The target is a bacterial prohead serine protease domain-containing protein.

Target sequence: MRDRGRVRKESIGPRAFAFAVGAPEREINLLVGHSFNQPLASRQGGTLTLVDTDDALSFTAQLPPIDEQPSYMRDAVLNVQGGRMRGLSPGFTVPPRDVVPDAEVEIPEPGNPGVAIRLIQAAVLYELSLVTRPAYEDAEVEARALAAGLTLPGRRRLWL

Starting binder sequence: MSDDDDDFYQYAEFVAEEIYRSPDGKLVLKFVGESGVMYLELDDDIDEPIPADMKIKAKLYYV

Predicted complex (target, then binder):
């Protein structure tokens, strides 16, 4: 999330998603467009595996055979292969400070103290999505929509 | 700002910068965002673009 009046960057720290990843009974999905009506894979369903290390969080999804795939799933794969889906977006919540005090912290960027970094150290991961947006040319449009409080389809409002 | 919206979903947006084929033939996309770098790999086949046993792999590198 970006503050309109100041340069502010966001970083996801090592193992920030460890709570949900380390709780195998919790559902985590791979989705199309942040839509829970368009799942590609499910951890509880046995088709999504996550592996978290100090360096990286890895997702592995197994798709069903093509003759068992719903139409949106084939469309998504073809759109990725065709370069029409060019976005990847994890969806998560950051716990309140009174629950996890250092779930997020602000630190200055090394060598650039006029830039603040919002470091996310603990967050609850719900899903990873293949998306079409943002295109780089549309980044200003998306920033204006977020500042205006526009809600992404099928999701709670991001930020105001 | 985070004080007002602790209960809302958030997204980290990564946008594809490169697309290429790995030496073993898999389609790879490199995504870049404010939060770092992700890679997406499709376990597809040039002769059979949606194989019966396709995997999607994604990897988020921490900064």

All structures and binding changes described here are computed predictions, not experimental observations.

## Round 1: Q10M/D53T

Q10M/D53T is likely a wash for predicted binding. Methionine at binder position 10 trades a hydrogen bond to target R118 for packing against R118 and V94, while keeping its contacts with target F92. Binder position 53 only grazes the target, before and after. The starting design remains the reference.

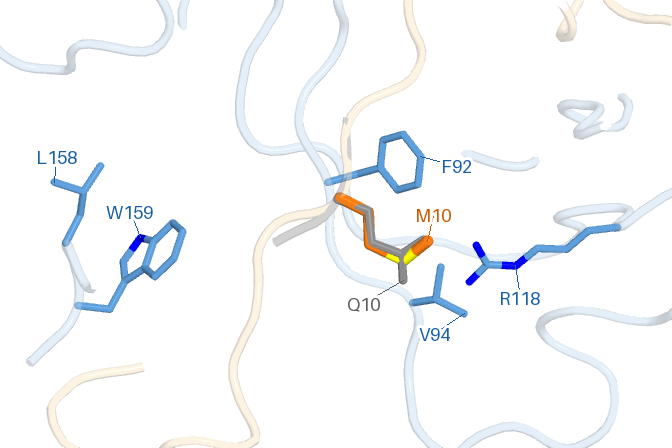
Q10M near target F92, V94 and R118, with the old side chain in gray, the new one in orange and target residues in blue. In every panel, a dashed line is a polar contact in that particular model; the text counts only contacts that most of the models share.

## Round 2: Y11I

For Y11I, the computed verdict is strongly detrimental. Binder Y11 packs against target H34 and G91, whereas isoleucine reaches only H34. The binder shifts, losing contacts with target T93 and P134. A flat ring probably lies against glycine better than a short, branched side chain can.

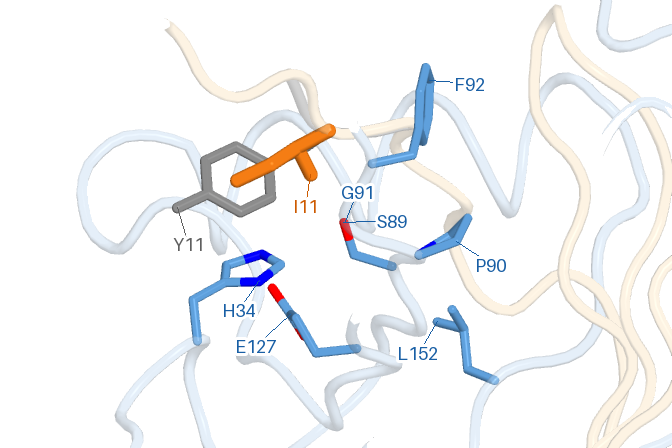
Y11I beside target H34, G91 and F92.

## Round 3: Y62T

With Y62T in place, the binder is predicted to bind much worse. Binder Y62 packs against target residues 12 to 15 and 54 to 56, with hydrogen bonds to R15, D52 and D55. With threonine, no reliable binding arrangement emerges, suggesting that the large ring anchors this end of the binder.

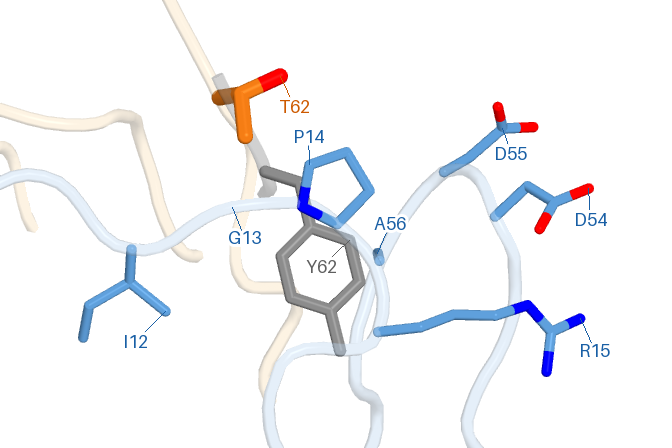
Y62T among target I12, P14, R15 and D55.

## Round 4: A12Q/E17N

A12Q/E17N is probably unfavorable for modelled binding. Glutamine at binder position 12 preserves alanine's contacts and adds a hydrogen bond to target E10 and packing on I12. Binder position 17 has no lasting contact in either form. These contacts do not explain the apparent loss, and neither mutation can be singled out.

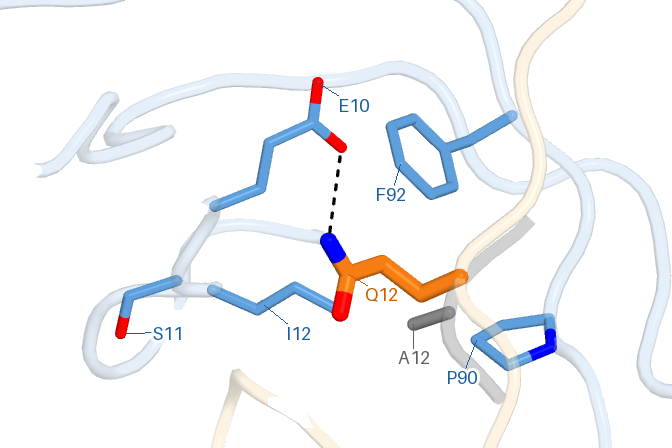
A12Q near target E10, I12, P90 and F92.

## Round 5: D5I/V63Q

Were the binder to take on D5I/V63Q, the predicted result would be an improvement in binding. Binder D5 has no stable partner, but isoleucine packs against target T93 and Y126. At the binder's other end, V63 only brushes target S11 and I12, whereas glutamine hydrogen-bonds to S11 and pairs its backbone with I12.

Binder F8 also gains packing on target T93 and P96. Either mutation or both could account for the gain, and the pair carries forward in the new reference.

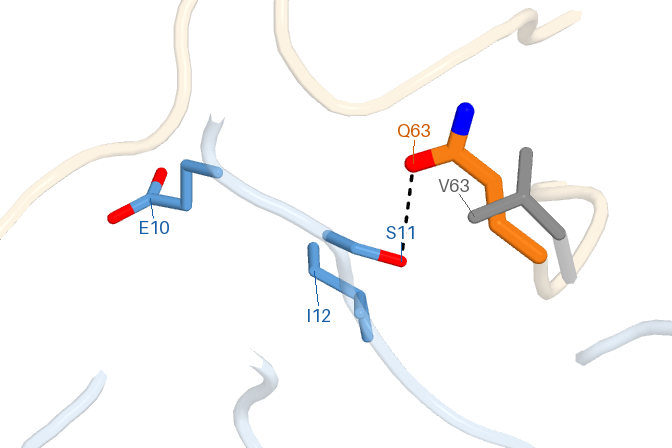
V63Q beside target E10, S11 and I12.

## Round 6: L27A/Y62K

Should the binder carry L27A/Y62K, its predicted affinity will fall sharply. The pair removes the leucine resting on target V80 and Q81 along with the ring at binder position 62, and the binder can no longer be placed with confidence. Losing the tyrosine may be enough, as in round 3, so the cost of L27A is unknown.

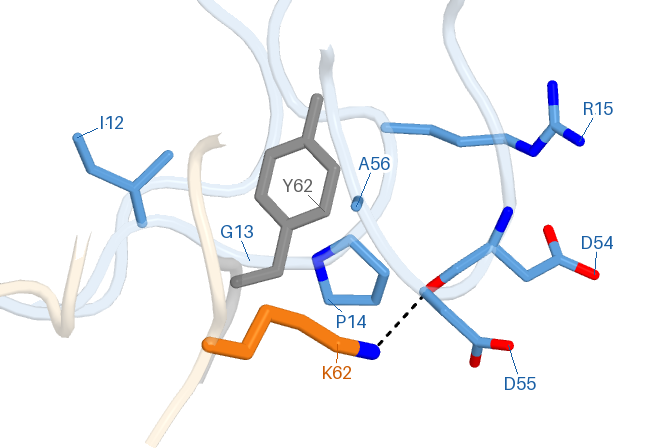
Y62K among target I12, P14, R15 and D55.

## Round 7: F14L/Y62R

F14L/Y62R is likely a major setback for predicted binding. Leucine at binder position 14 retains the contacts with target L88 and P90. Arginine at 62 keeps none of the tyrosine's contacts, despite the target aspartates at that site, and the binder shifts. This again points toward the lost ring, although F14L may contribute.

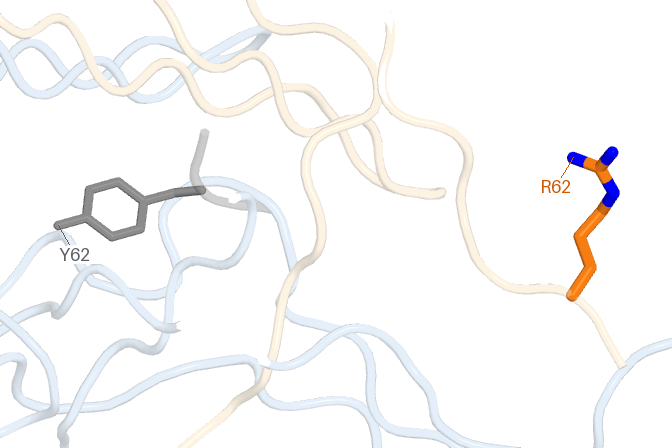
Y62R, with the old binder overlaid on the new one and no target residue near enough to draw.

## Round 8: L29K

The L29K variant is computed to be strongly detrimental. Binder L29 packs against target V80, while lysine finds no consistent partner. Binder L27 also loses V80, and binder D44 loses its hydrogen bond to target Q81. A charged side chain seems poorly suited to the nonpolar face of this target helix.

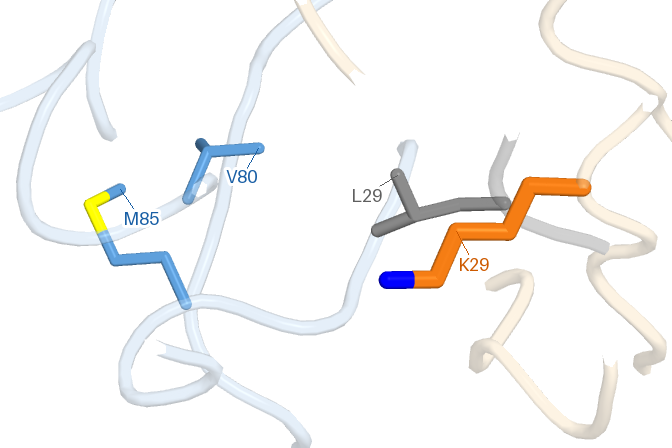
L29K near target V80 and M85.

## Round 9: K59R

With K59R, the binder is expected to bind about the same. Arginine preserves the positive charge and the packing on target A56, and adds a hydrogen bond to target S58. Contacts elsewhere are both gained and lost, perhaps offsetting that bond. The reference keeps lysine.

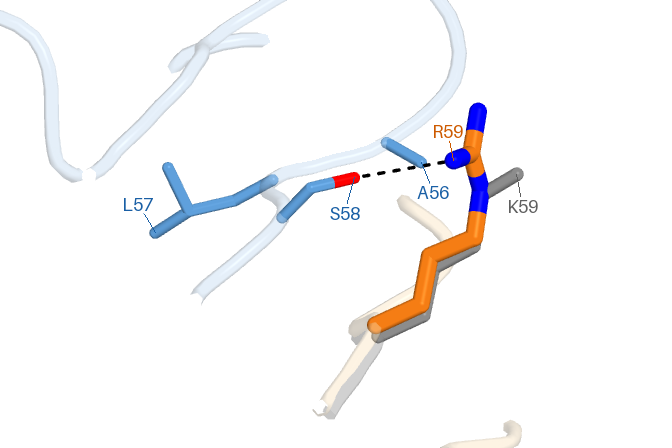
K59R alongside target A56, L57 and S58.

## Round 10: K55H

K55H is predicted to be neutral for binding. Histidine packs against target Q62 as lysine does, while neighboring binder M54 loses its backbone hydrogen bond to Q62. Lysine's charge appears dispensable, but the ring offers no advantage and is not kept.

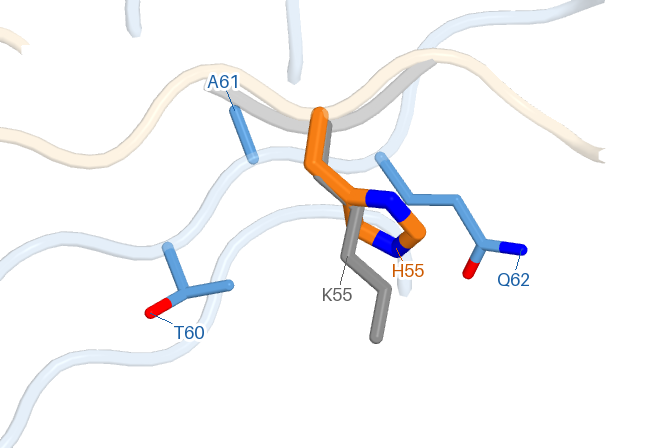
K55H alongside target T60, A61 and Q62.

## Round 11: A58G

Were the binder to adopt A58G, the modelled result would be a large loss of binding. Glycine keeps the backbone hydrogen bond to target F59 but lacks the methyl group that packs against it. Binder M38 also loses contact with target L128. The likely causes are a gap in the nonpolar packing and a more flexible binder strand.

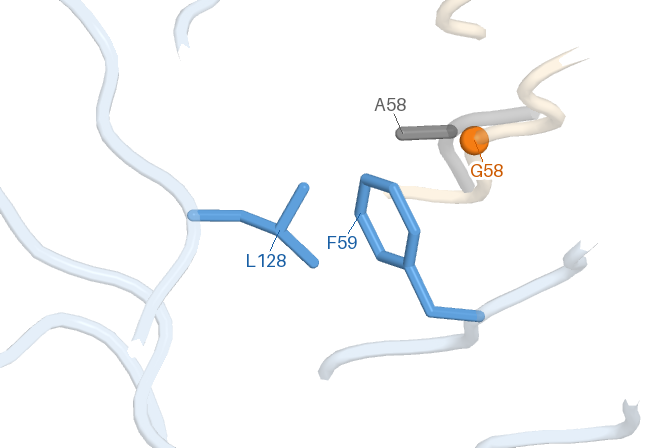
A58G near target F59 and L128.

## Round 12: K55T

Should the binder carry K55T, its affinity is predicted to rise. Threonine hydrogen-bonds to target Q62, where lysine and histidine only pack. Binder M54 loses its bond to Q62, as it does with histidine. The new hydrogen bond and threonine's preference for strands plausibly explain the gain. K55T joins D5I/V63Q in the reference.

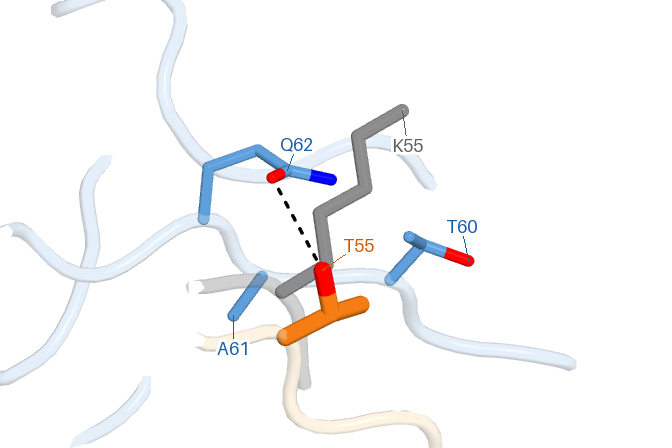
K55T alongside target T60, A61 and Q62.

## Round 13: A12P/A58G

A12P/A58G is likely a severe setback for computed binding. Proline has no backbone NH to donate, and binder position 12 loses its hydrogen bond and packing with target P90. Glycine again gives up packing on target F59. Since A58G is very costly alone, proline's share is uncertain.

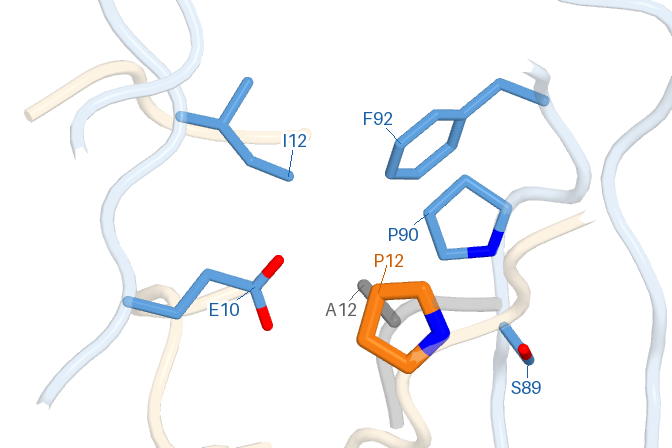
A12P near target S89, P90 and F92.

## Round 14: D3Y

For D3Y, the predicted verdict is inconsequential. Binder D3 makes no lasting contact, whereas tyrosine hydrogen-bonds to target T93 and packs on T93, P95, P96 and V99. However, binder F8 loses T93, and binder Y9 loses its hydrogen bond to target E127. The new contacts may simply replace old ones, and the reference is unchanged.

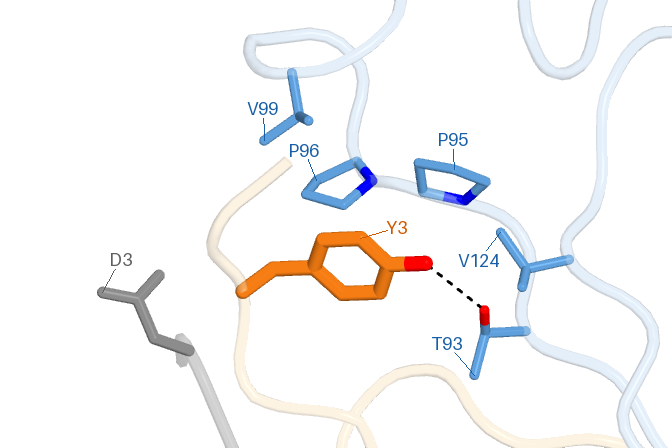
D3Y near target T93, P95, P96 and V99.

## Round 15: F8G/A58G

With F8G/A58G in place, the binder is expected to bind far worse. Binder F8 packs against target T93 and P96, while glycine only skims that region. Binder position 58 once more loses its packing on target F59. That mutation could explain the drop alone, leaving the value of F8 unsettled.

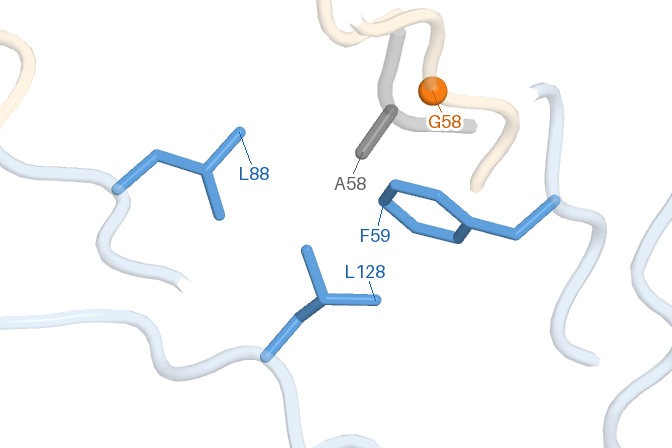
A58G near target F59, L88 and L128.

## Round 16: M54I

M54I is unfavorable for predicted binding. Binder M54 reaches both I66 and V77 of the target. Isoleucine keeps I66 and the backbone bond to target L63 but misses V77, suggesting that this site needs methionine's length and flexibility.

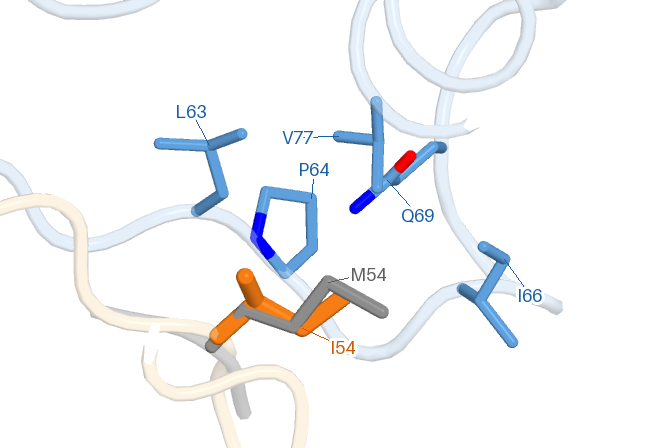
M54I among target L63, I66 and V77.

## Round 17: L60I

Were the binder to take on L60I, a large loss of binding would be expected. Binder L60 packs against target I12 and pairs its backbone with target L57. Isoleucine yields no dependable model of the complex. The two residues are the same size, so branching next to the backbone may spoil the fit, though no contacts are available to confirm this.

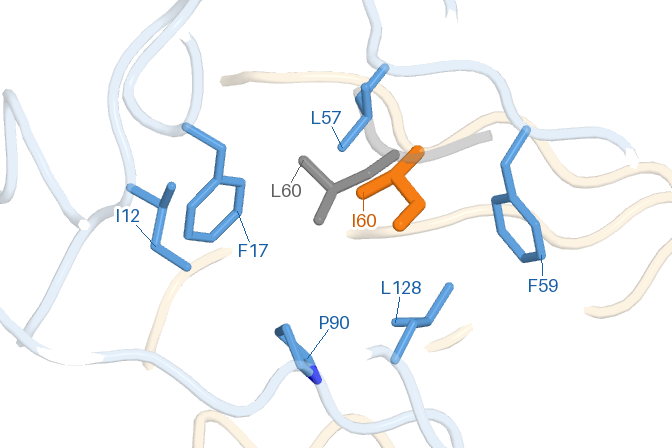
L60I among target I12, F17, L57 and F59.

## The final design

The best design carries D5I/K55T/V63Q and is predicted to bind far better than the starting binder, with a confidently modelled interface.

Final binder sequence: MSDDIDDFYQYAEFVAEEIYRSPDGKLVLKFVGESGVMYLELDDDIDEPIPADMTIKAKLYYQ

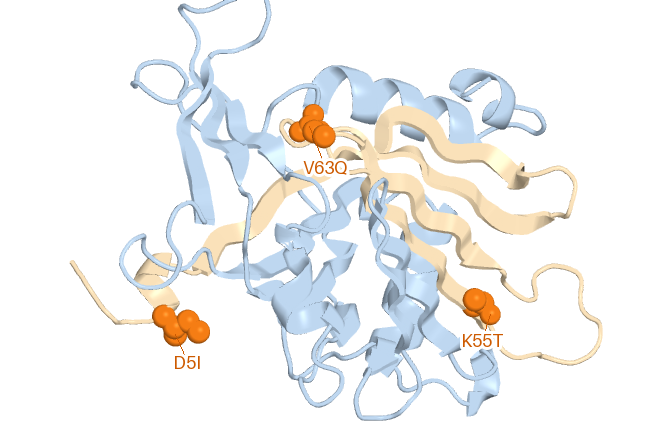
The final complex, with the target in pale blue, the binder in pale orange and the side chains that differ from the start as orange spheres.

## What this target wants

The predictions favor a binder that pairs its backbone with the target along two stretches: binder residues 10 to 16 against target 86 to 92, and binder 54 to 62 against target 55 to 63.

On the binder, they favor tyrosine at 11 against target H34 and G91, and at 62 between the target loops bearing P14 and D55. The nonpolar sites prefer particular shapes: leucine at 29 for target V80, methionine at 54 for target I66 and V77, alanine at 58 for target F59, and leucine at 60 for target I12. Threonine at 55 suits target Q62. Isoleucine at 5 and glutamine at 63 help as a pair, contacting target T93 and S11 respectively.

The predictions argue against removing either tyrosine ring, placing lysine at 29 or glycine at 58, and substituting isoleucine at 11, 54 or 60. Alanine remains the safer choice at 12. Binder positions 3 and 59 tolerate the changes tried, but their extra contacts bring no predicted gain.